# Substitutions in a minibinder against Bacteroidota LolA

The starting design was a helical minibinder of 81 residues, modelled with helices 1, 4 and 5 and a loop resting against the outer membrane lipoprotein carrier protein LolA from Bacteroidota.

Target sequence: MNCNPKEEPSAMRKILLATIAICLLINPMSYAQAQPEADDSENPIVVKFVNQLLKLKTLKAHVETKMDNQQSNVKLNYKGDIEMRGAEYKFKGMGMEVYSNGKERWQYLPKEKEVTVYAVDSADQSPMTHPLAILKNYRQMYKVRFRGERKEKKVTYYDISLYPKDLNAPYSQIHLAILKKDLAPAKITYRGKDGVHYTIEITSFQPDAILSKDFARDPRRIRGVEVVDLR

Starting binder sequence: MSKRKLLIILFHKLSKAKTKEEKEKIIDEFLKEHPEEEVLKSLKDEPFKQIIAAPPGFGEIPNAILVQKHIEKLKEKRKKK

This is the structural model for those sequences.
């Protein structure tokens, strides 16, 4: 039987009532635990932010990433420039260059003339590895909490928390700070269940940027490089 | 094969493992042919540290910490014998 949206209120009520009654007879505690949790996945600001990023053909950003490993008391940071076009990207920083076409990743050390080649694992749901898939599927992947506005040194941000629905995810939370002015991403925090925390500050964000001439370079073709192929 | 290349290969295997127990088993097999102190020294190699820190995120740094901790655990077991 096809559901007609105009006619469905009464049919949907009958189905809902029958479902509740069955659950209560079989599992009363399951009914109490099935109450909906607050979810801001349809918050207009969250939706606009995601759609805005999904419409970009290219971007450039400067990032400063910090890692804090609370178990070992180790703190590290790096800085670099990222260029992106869909699933393709180039990173340059810390004396290295990283290139990806979305299926493979090439890590190039110019001083050592070494290239390491990896396959990109499509099963890896890390937000850092597959940002397009995360953006397209965030409703299914995360419980979203819109935290509201925060003003810091005359700049207003929106704060958004993402909690993975997969209880086996290796992280407990992602936090986003986006600029109120134009919804550009400003900061991303990743809280690993192993006590490793990452903070990514996006200090420059250039939507629809002209990419560098070397963006799609294959560093394996550079004369004299040694290749380690891990695909 | 250079020591850096061997560590890169080790860390690739670690990244594919699904559990800590699988990772520890991979480390144990590697240590059969590579002395612990040589591994610890090689983890401090600057080009290797750049490779494992490469985006996305900090790449394989969590696995480097696991390798160090696992070697420390093996040393503690030997002291108690």
């Amino acid at each position: 039987m096809n559901c007609n949206p105009k006619e469905e209120p009464s049919a949907m009520r009958k189905i809902l009532l029958a479902t509740i009654a069955i659950c209560l007879l079989i599992n009363p505690m399951s009914y109490a635990q099935a109450q909906p949790e607050a979810d801001d996945s349809e918050n207009p600001i969250v939706v606009k932010f995601v759609n805005q990023l999904l419409k970009l053909k290219t971007l450039k950003a400067h990032v400063e990433t910090k890692m804090d490993n609370q178990q070992s008391n180790v703190k590290l940071n790096y800085k670099g420039d990222i260029e992106m076009r869909g699933a393709e990207y180039k990173f340059k920083g810390m004396g290295m260059e990283v290139y990806s076409n979305g299926k493979e990743r090439w890590q190039y050390l110019p001083k050592e003339k070494e290239v390491t080649v990896y396959a990109v694992d499509s099963a890896d749901q890390s937000p850092m590895t597959h940002p397009l898939a995360i953006l397209k599927n965030y409703r299914q992947m995360y419980k979203v909490r819109f935290r509201g506005e925060r003003k810091e040194k005359k700049v207003t941000y929106y704060d958004i928390s993402l909690y993975p629905k997969d209880l086996n995810a290796p992280y407990s939370q992602i936090h986003l700070a986006i600029l109120k002015k134009d919804l550009a991403p400003a900061k991303i925090t990743y809280r690993g269940k192993d006590g490793v925390h990452y903070t990514i500050e996006i200090t420059s964000f250039q939507p629809d940027a002209i990419l560098s001439k070397d963006f799609a370079r294959d560093p394996r073709r550079i004369r004299g490089v040694e290749v380690v192929d891990l695909r | 094969m250079s020591k850096r290349k061997l560590l890169i290969i080790l860390f690739h295997k670690l990244s594919k493992a699904k559990t800590k127990e699988e990772k520890e088993k991979i480390i144990d097999e590697f240590l059969k042919e590579h002395p612990e102190e040589e591994v610890l020294k090689s983890l401090k190699d600057e080009p290797f540290k750049q490779i494992i820190a490469a985006p996305p995120g900090f790449g394989e740094i969590p696995n480097a910490i696991l390798v160090q901790k696992h070697i420390e655990k093996l040393k503690e077991k030997r002291k108690k014998k």

On binder helix 1, Arg4 and Lys5 formed salt bridges with target Glu114 and Glu226, respectively, and His12 hydrogen-bonded to the backbone of target Leu230. Binder Pro47 lay against target Glu112, Ile51 against target Leu109, Ala54 against target Met96, and Ile61 against target Met67 and Leu76.

All structures and binding outcomes were computed predictions, not measurements. Each mutant was compared with its parent, the best design up to that point.

## 1. p.Gln50Arg and p.Ile65Thr

Predicted binding went up with p.Gln50Arg and p.Ile65Thr. On binder helix 4, Gln50 had only grazed the target, whereas the longer, positively charged Arg50 hydrogen-bonded to the backbone of target Met94 and Gly95 and formed a salt bridge with Glu112. On helix 5, Thr65 met target Gln71, and the pose shifted. The two contributions could not be separated, and both substitutions were carried forward.

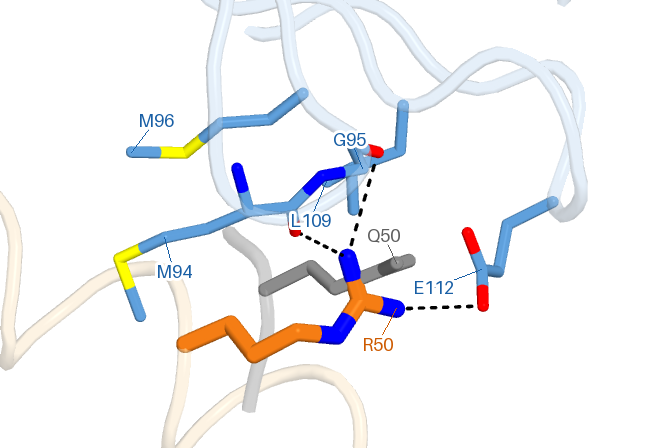
The p.Gln50Arg site, with the old side chain in gray, the new one in orange, and target Met94, Gly95 and Glu112 in blue. Only one of the repeated predictions is pictured each time, with dashes for its possible hydrogen bonds; the description keeps to bonds found in a majority of the models.

## 2. p.His12Tyr and p.Ile61Val

With p.His12Tyr and p.Ile61Val in place, the binder was predicted to underperform the parent. Tyr12 kept the histidine's packing against target Tyr118 and Leu230. Binder Ile61 had reached target Met128 and Pro170, but the shorter valine made no lasting contact. Lost nonpolar packing may have contributed, although neither substitution was tested alone.

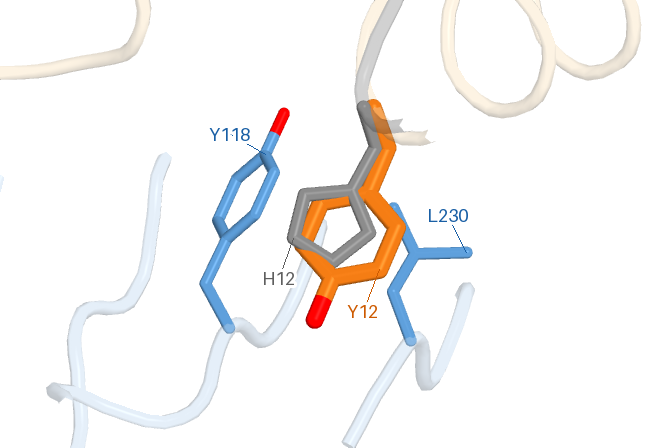
The p.His12Tyr site with target Tyr118 and Leu230.

## 3. p.Arg50Asn and p.Ala54Asn

Against the parent, the mutant carrying p.Arg50Asn and p.Ala54Asn lost on predicted affinity. The short, neutral Asn50 still held target Met94 but gave up the bonds to Gly95 and Glu112. In the binder loop, position 54 exchanged a backbone hydrogen bond to target Tyr198 for a hydrogen bond to target Arg105. The binder also adopted a different pose, which obscured the cause.

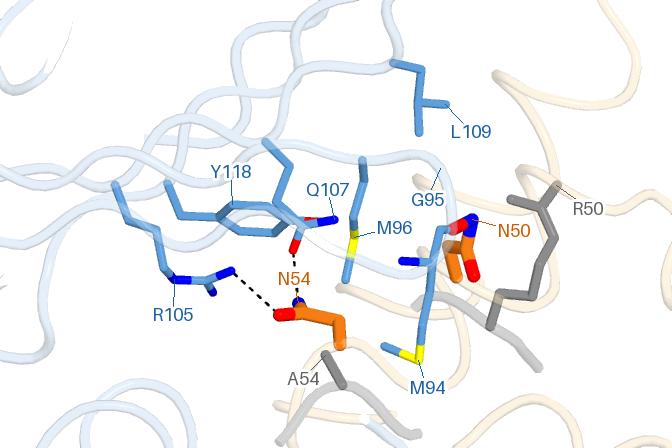
The p.Arg50Asn and p.Ala54Asn sites with target Met94, Gly95 and Arg105.

## 4. p.Lys49Leu

Modelled binding went down with p.Lys49Leu. Neither lysine nor leucine at this helix 4 position touched the target consistently, so the effect was probably indirect. As the pose shifted, binder Pro47 left target Leu109 and Glu112, and binder Arg50 lost its hydrogen bond to the backbone of target Met94.

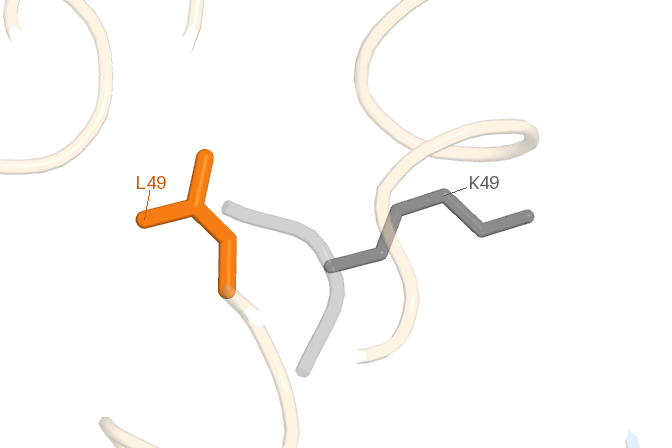
The p.Lys49Leu site, with no target residue near enough to be drawn.

## 5. p.Ala54Ile

With p.Ala54Ile in place, the binder roughly matched the parent in predicted binding. The larger loop residue packed against target Met96 and Gln107 but lost its backbone hydrogen bond to target Tyr198, which instead bonded to the backbone of binder Ile52. Gains and losses appeared to cancel, and the parent was retained.

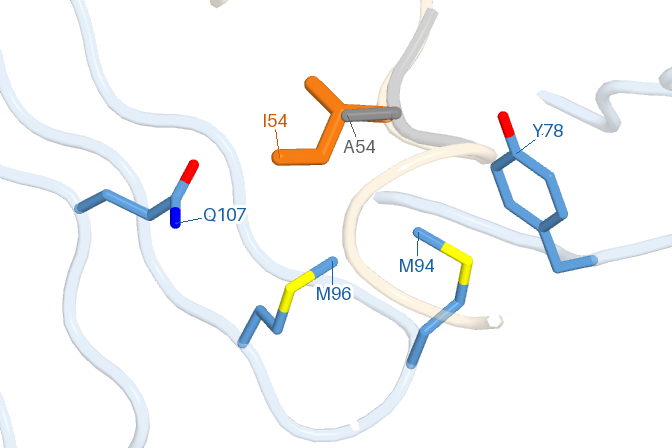
The p.Ala54Ile site with target Tyr78, Met94, Met96 and Gln107.

## 6. p.Lys5Tyr and p.Gly57Asn

The mutant combining p.Lys5Tyr and p.Gly57Asn lost to the parent on computed affinity. Uncharged Tyr5 still lay against target Val228 but could not replace the lysine's salt bridges to target Glu114 and Glu226. In the loop, Asn57 bonded to target Arg105 and Gln107, whereas the glycine backbone had bonded to target Tyr89 and Pro127. Either loss could have mattered.

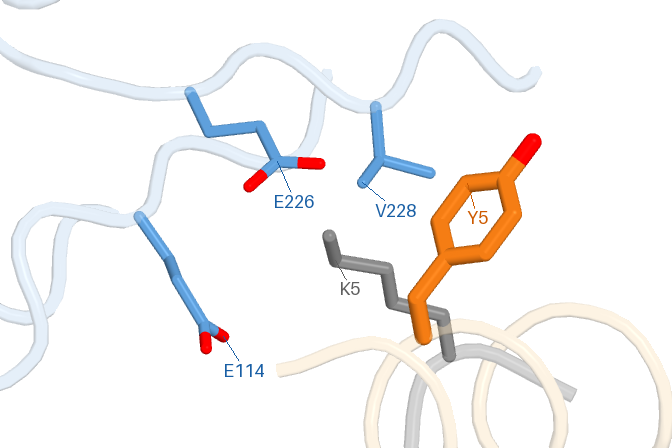
The p.Lys5Tyr site with target Glu114, Glu226 and Val228.

## 7. p.Pro55Ile and p.Thr65Lys

Predicted binding fell with p.Pro55Ile and p.Thr65Lys. The ring of binder Pro55 had rested on target Tyr78 and Tyr198, while isoleucine only brushed the latter. Lys65 hydrogen-bonded to target Gln71, where threonine had packed, and the pose moved. Proline may have helped to shape the loop for this aromatic surface, but its effect was not isolated.

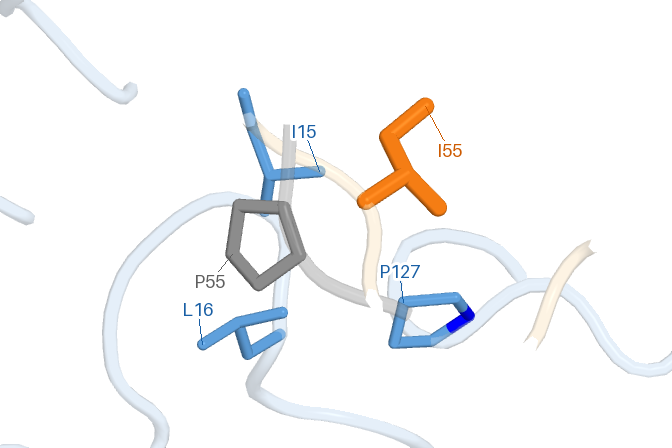
The p.Pro55Ile site with target Ile15, Leu16 and Pro127, the old binder overlaid on the new pose.

## 8. p.Arg50Asn and p.Gly57Ile

With p.Arg50Asn and p.Gly57Ile in place, the binder was predicted to perform about as well as the parent. Asn50 again lacked the bonds to target Gly95 and Glu112. Ile57 traded the glycine's backbone hydrogen bonds for contact with target Met128, and binder Phe58 gained target Val98 and Arg105. New packing may have offset the polar losses. Neither substitution was kept.

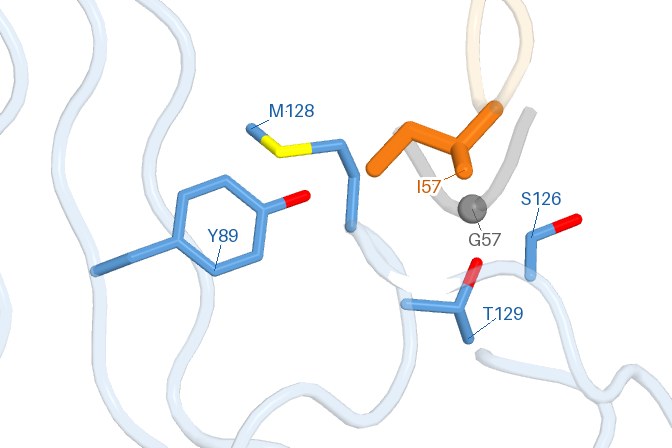
The p.Gly57Ile site with target Tyr89, Met128 and Thr129, the old binder overlaid on the new pose.

## 9. p.Pro47Asn and p.Lys49Leu

Against the parent, the mutant carrying p.Pro47Asn and p.Lys49Leu won on predicted affinity. Asn47 gave up the proline's packing against target Leu109 and Glu112, but in the shifted pose Leu49 found a nonpolar partner in target Val74. The backbone of binder Ile51 also gained a hydrogen bond to target Gln107. Because p.Lys49Leu alone had been unfavorable, the improvement appeared to require Asn47, either for itself or to position the leucine. Both were carried forward.

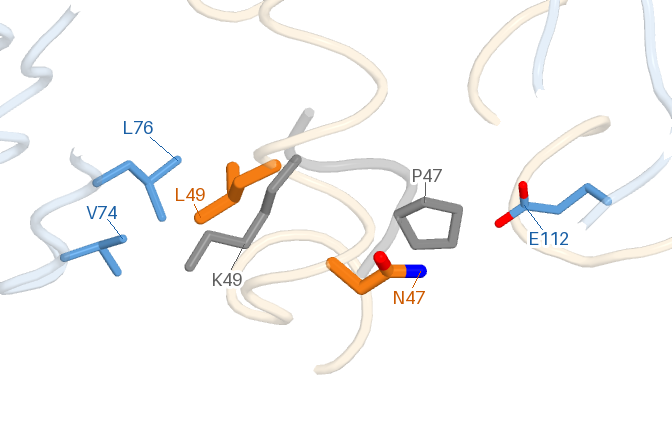
The p.Pro47Asn and p.Lys49Leu sites with target Val74, Leu76 and Glu112, the old binder overlaid on the new pose.

## 10. p.Lys5Asn and p.His12Trp

Computed binding dropped sharply with p.Lys5Asn and p.His12Trp. Asn5 touched target Val228 but lost the salt bridges to Glu114 and Glu226. Trp12 preserved the hydrogen bond to the backbone of target Leu230 and added packing against target Tyr118. Loss of the positive charge, shared with mutant 6, was the likelier cause, although a penalty from the bulky tryptophan could not be excluded.

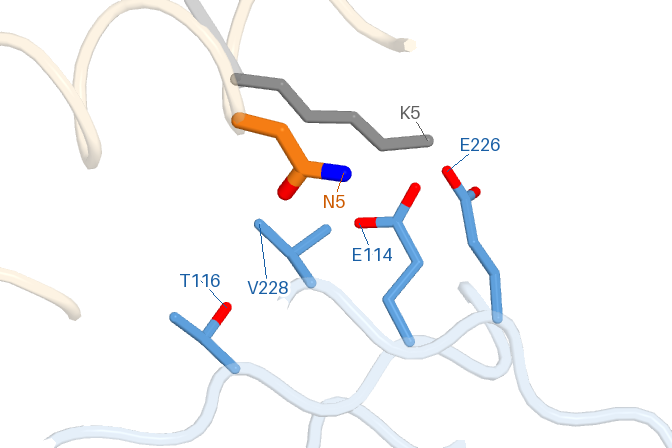
The p.Lys5Asn site with target Glu114, Glu226 and Val228.

## 11. p.Gly57Asn and p.Phe58Asn

With p.Gly57Asn and p.Phe58Asn in place, the binder underperformed the parent in the predictions. Binder Phe58 had nestled among target Tyr171, Tyr190 and Tyr198, an aromatic patch that the small, polar asparagine scarcely reached. Asn57 lay against target Arg105 and lost the backbone hydrogen bond to target Pro127. Both changes plausibly loosened the loop's hold.

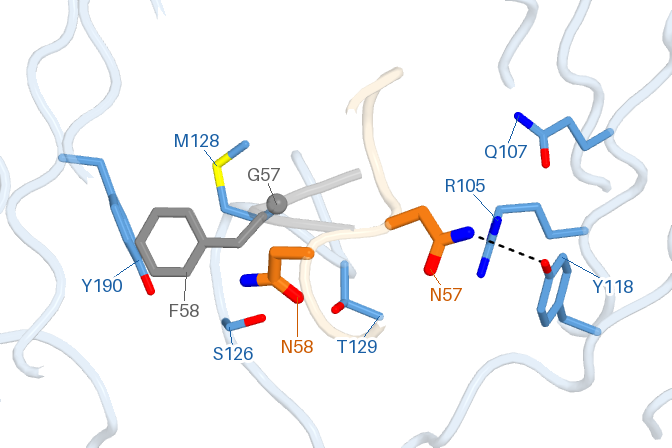
The p.Gly57Asn and p.Phe58Asn sites with target Arg105, Ser126, Met128 and Tyr190.

## 12. p.Phe11Leu

The p.Phe11Leu mutant beat the parent on modelled affinity. Position 11 on helix 1 had no persistent target contact before or after, but nearby binder Ile9 gained packing against target Leu230. The smaller side chain may have let the helix settle differently, though the contacts offered no direct explanation. The substitution was carried forward.

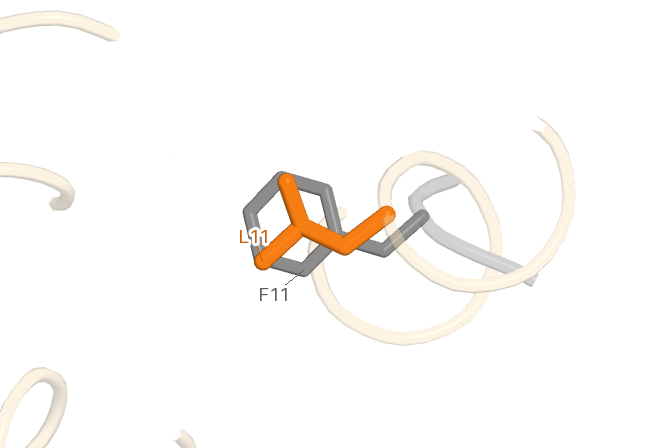
The p.Phe11Leu site, with no target residue near enough to be drawn.

## 13. p.His12Phe and p.Ala53Arg

Predicted binding fell steeply with p.His12Phe and p.Ala53Arg. Phe12 still packed against target Tyr118 and Leu230, but its ring had no donor for the hydrogen bond to the Leu230 backbone. On helix 4, Arg53 replaced a marginal contact with packing against target Leu76 and Tyr78 and a bond to the Asn77 backbone. The missing donor or the accompanying shift in pose may have outweighed these additions.

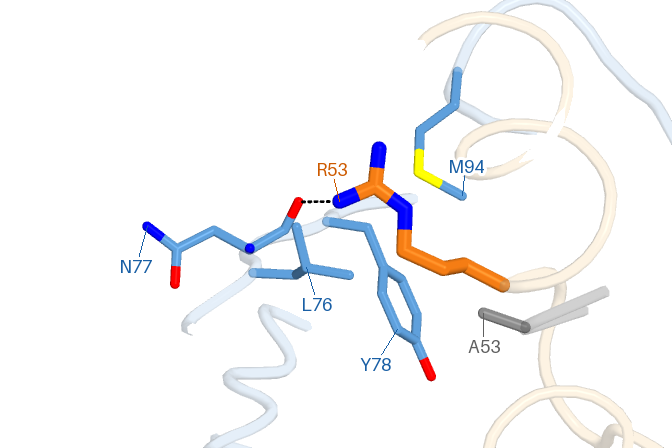
The p.Ala53Arg site with target Leu76, Asn77 and Tyr78.

## 14. p.Ala54Ile

With p.Ala54Ile in place, the binder was predicted to underperform the current parent. Ala54 had rested on target Met96, whereas isoleucine met target Arg105 and Tyr118. The pose shifted, parting binder Ile9 from target Leu230 and binder His12 from target Tyr118. The same substitution had been about neutral in mutant 5, suggesting that tolerance of bulk here depended on the surrounding design.

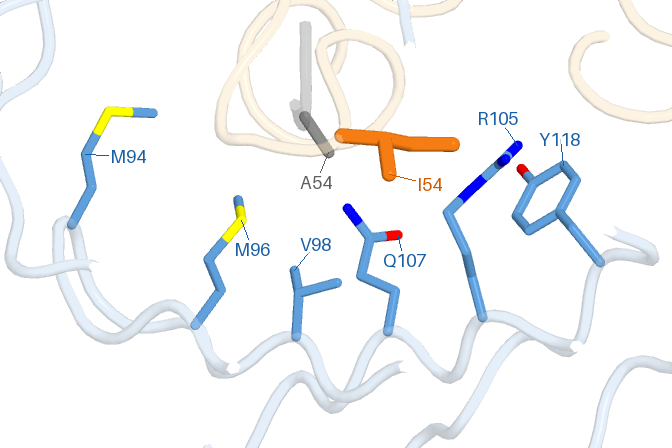
The p.Ala54Ile site with target Met96, Arg105 and Tyr118.

## 15. p.Arg50His and p.Gly57Val

Against the parent, the mutant carrying p.Arg50His and p.Gly57Val lost on expected affinity. His50 turned toward target Leu76 and Asn77, abandoning the salt bridge to Glu112 and the bonds to the Met94 and Gly95 backbone. Val57 touched target Met128 instead of bonding to Pro127. A similar exchange had been tolerated in mutant 8, but with these side chains and this parent the new packing apparently fell short.

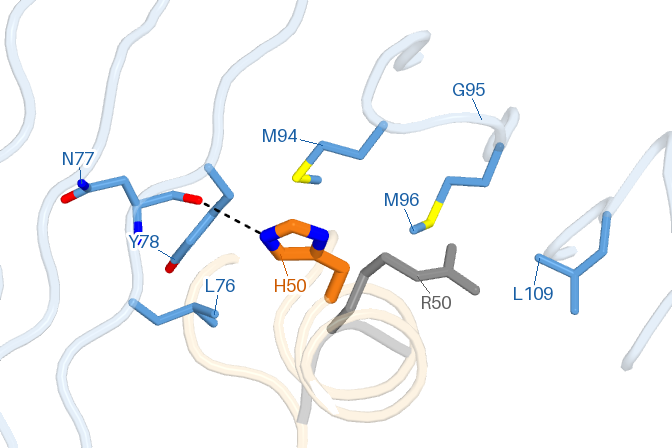
The p.Arg50His site with target Leu76, Asn77, Met94 and Gly95.

## 16. p.Arg50Gln and p.Ile51Pro

Modelled binding went down by a wide margin with p.Arg50Gln and p.Ile51Pro. Gln50 made only glancing contacts and none of the arginine's bonds. Pro51 kept the contacts with target Gln107 and Leu109, although proline can distort a helix. The pose shifted, and distant binder Lys5 lost its salt bridge to target Glu114, suggesting that the disturbance spread beyond helix 4.

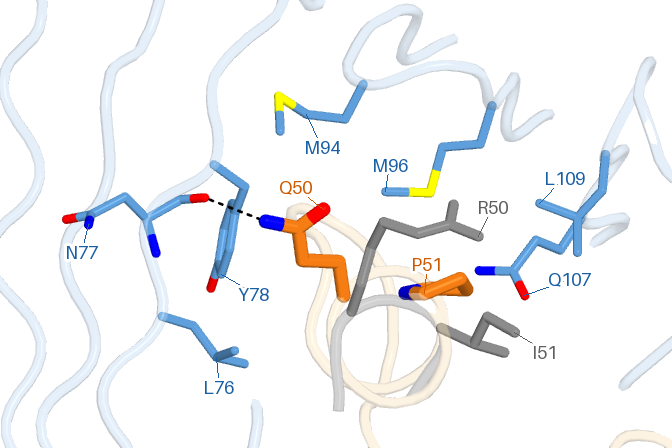
The p.Arg50Gln and p.Ile51Pro sites with target Met94, Gln107 and Leu109.

## 17. p.Ile51Leu and p.Thr65Ile

With p.Ile51Leu and p.Thr65Ile in place, the binder trailed the parent in predicted binding. Leu51 kept its backbone bond to target Gln107 but no longer packed against Leu109. Binder position 65 moved from target Asp194 to the nonpolar Met67 and Val196. In the shifted pose, binder Lys5 and Arg50 lost their salt bridges to target Glu114 and Glu112, respectively, which may have cost more than the new packing returned.

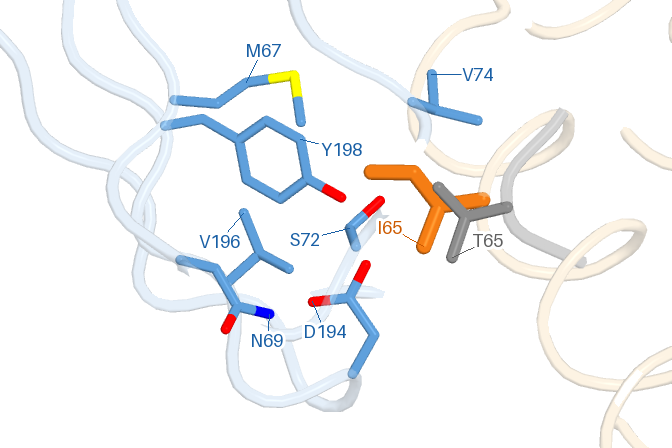
The p.Thr65Ile site with target Met67, Asp194 and Val196.

## The final design and the target's preferences

The best design was mutant 12, which carried p.Phe11Leu, p.Pro47Asn, p.Lys49Leu, p.Gln50Arg and p.Ile65Thr. It was predicted to bind far better than the starting design, and its interface was modelled with confidence.

Final binder sequence: MSKRKLLIILLHKLSKAKTKEEKEKIIDEFLKEHPEEEVLKSLKDENFLRIIAAPPGFGEIPNATLVQKHIEKLKEKRKKK

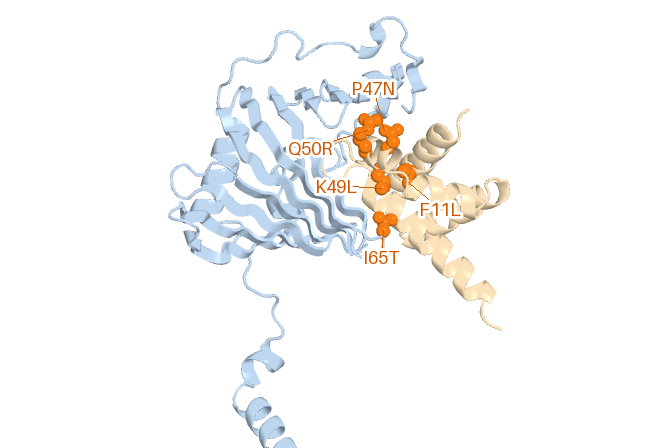
The final complex, with the target in pale blue, the binder in pale orange, and side chains that differ from the start as orange spheres.

The predictions favored positive charges facing the target's acidic residues: binder Arg4 and Lys5 at target Glu114, Lys5 also at target Glu226, and Arg50 at target Glu112. They also favored side chains able to bond to the target backbone, as Arg50 did at target Met94 and Gly95 and His12 did at target Leu230.

Nonpolar contacts completed the interface, with binder Ile9 on target Leu230, Leu49 on target Val74, Ile51 on target Leu109 and Ile61 on target Met67. Leu49 was favored only alongside Asn47, and Leu11 seemed to act indirectly. The preferred binder loop combined a small Ala54, a rigid Pro55, a backbone-bonded Gly57 and an aromatic Phe58 against target Tyr190 and Tyr198, while the small, polar Thr65 sat beside target Asp194.

The predictions generally argued against removing the charge at binder position 5 or 50, losing the hydrogen-bond donor at 12, placing proline at 51, adding bulk at 53 or 54, and shrinking the side chains at 58 or 61. Most of these cautions came from paired substitutions and remained inferences. New contacts often brought no predicted gain when they displaced existing salt bridges or backbone hydrogen bonds.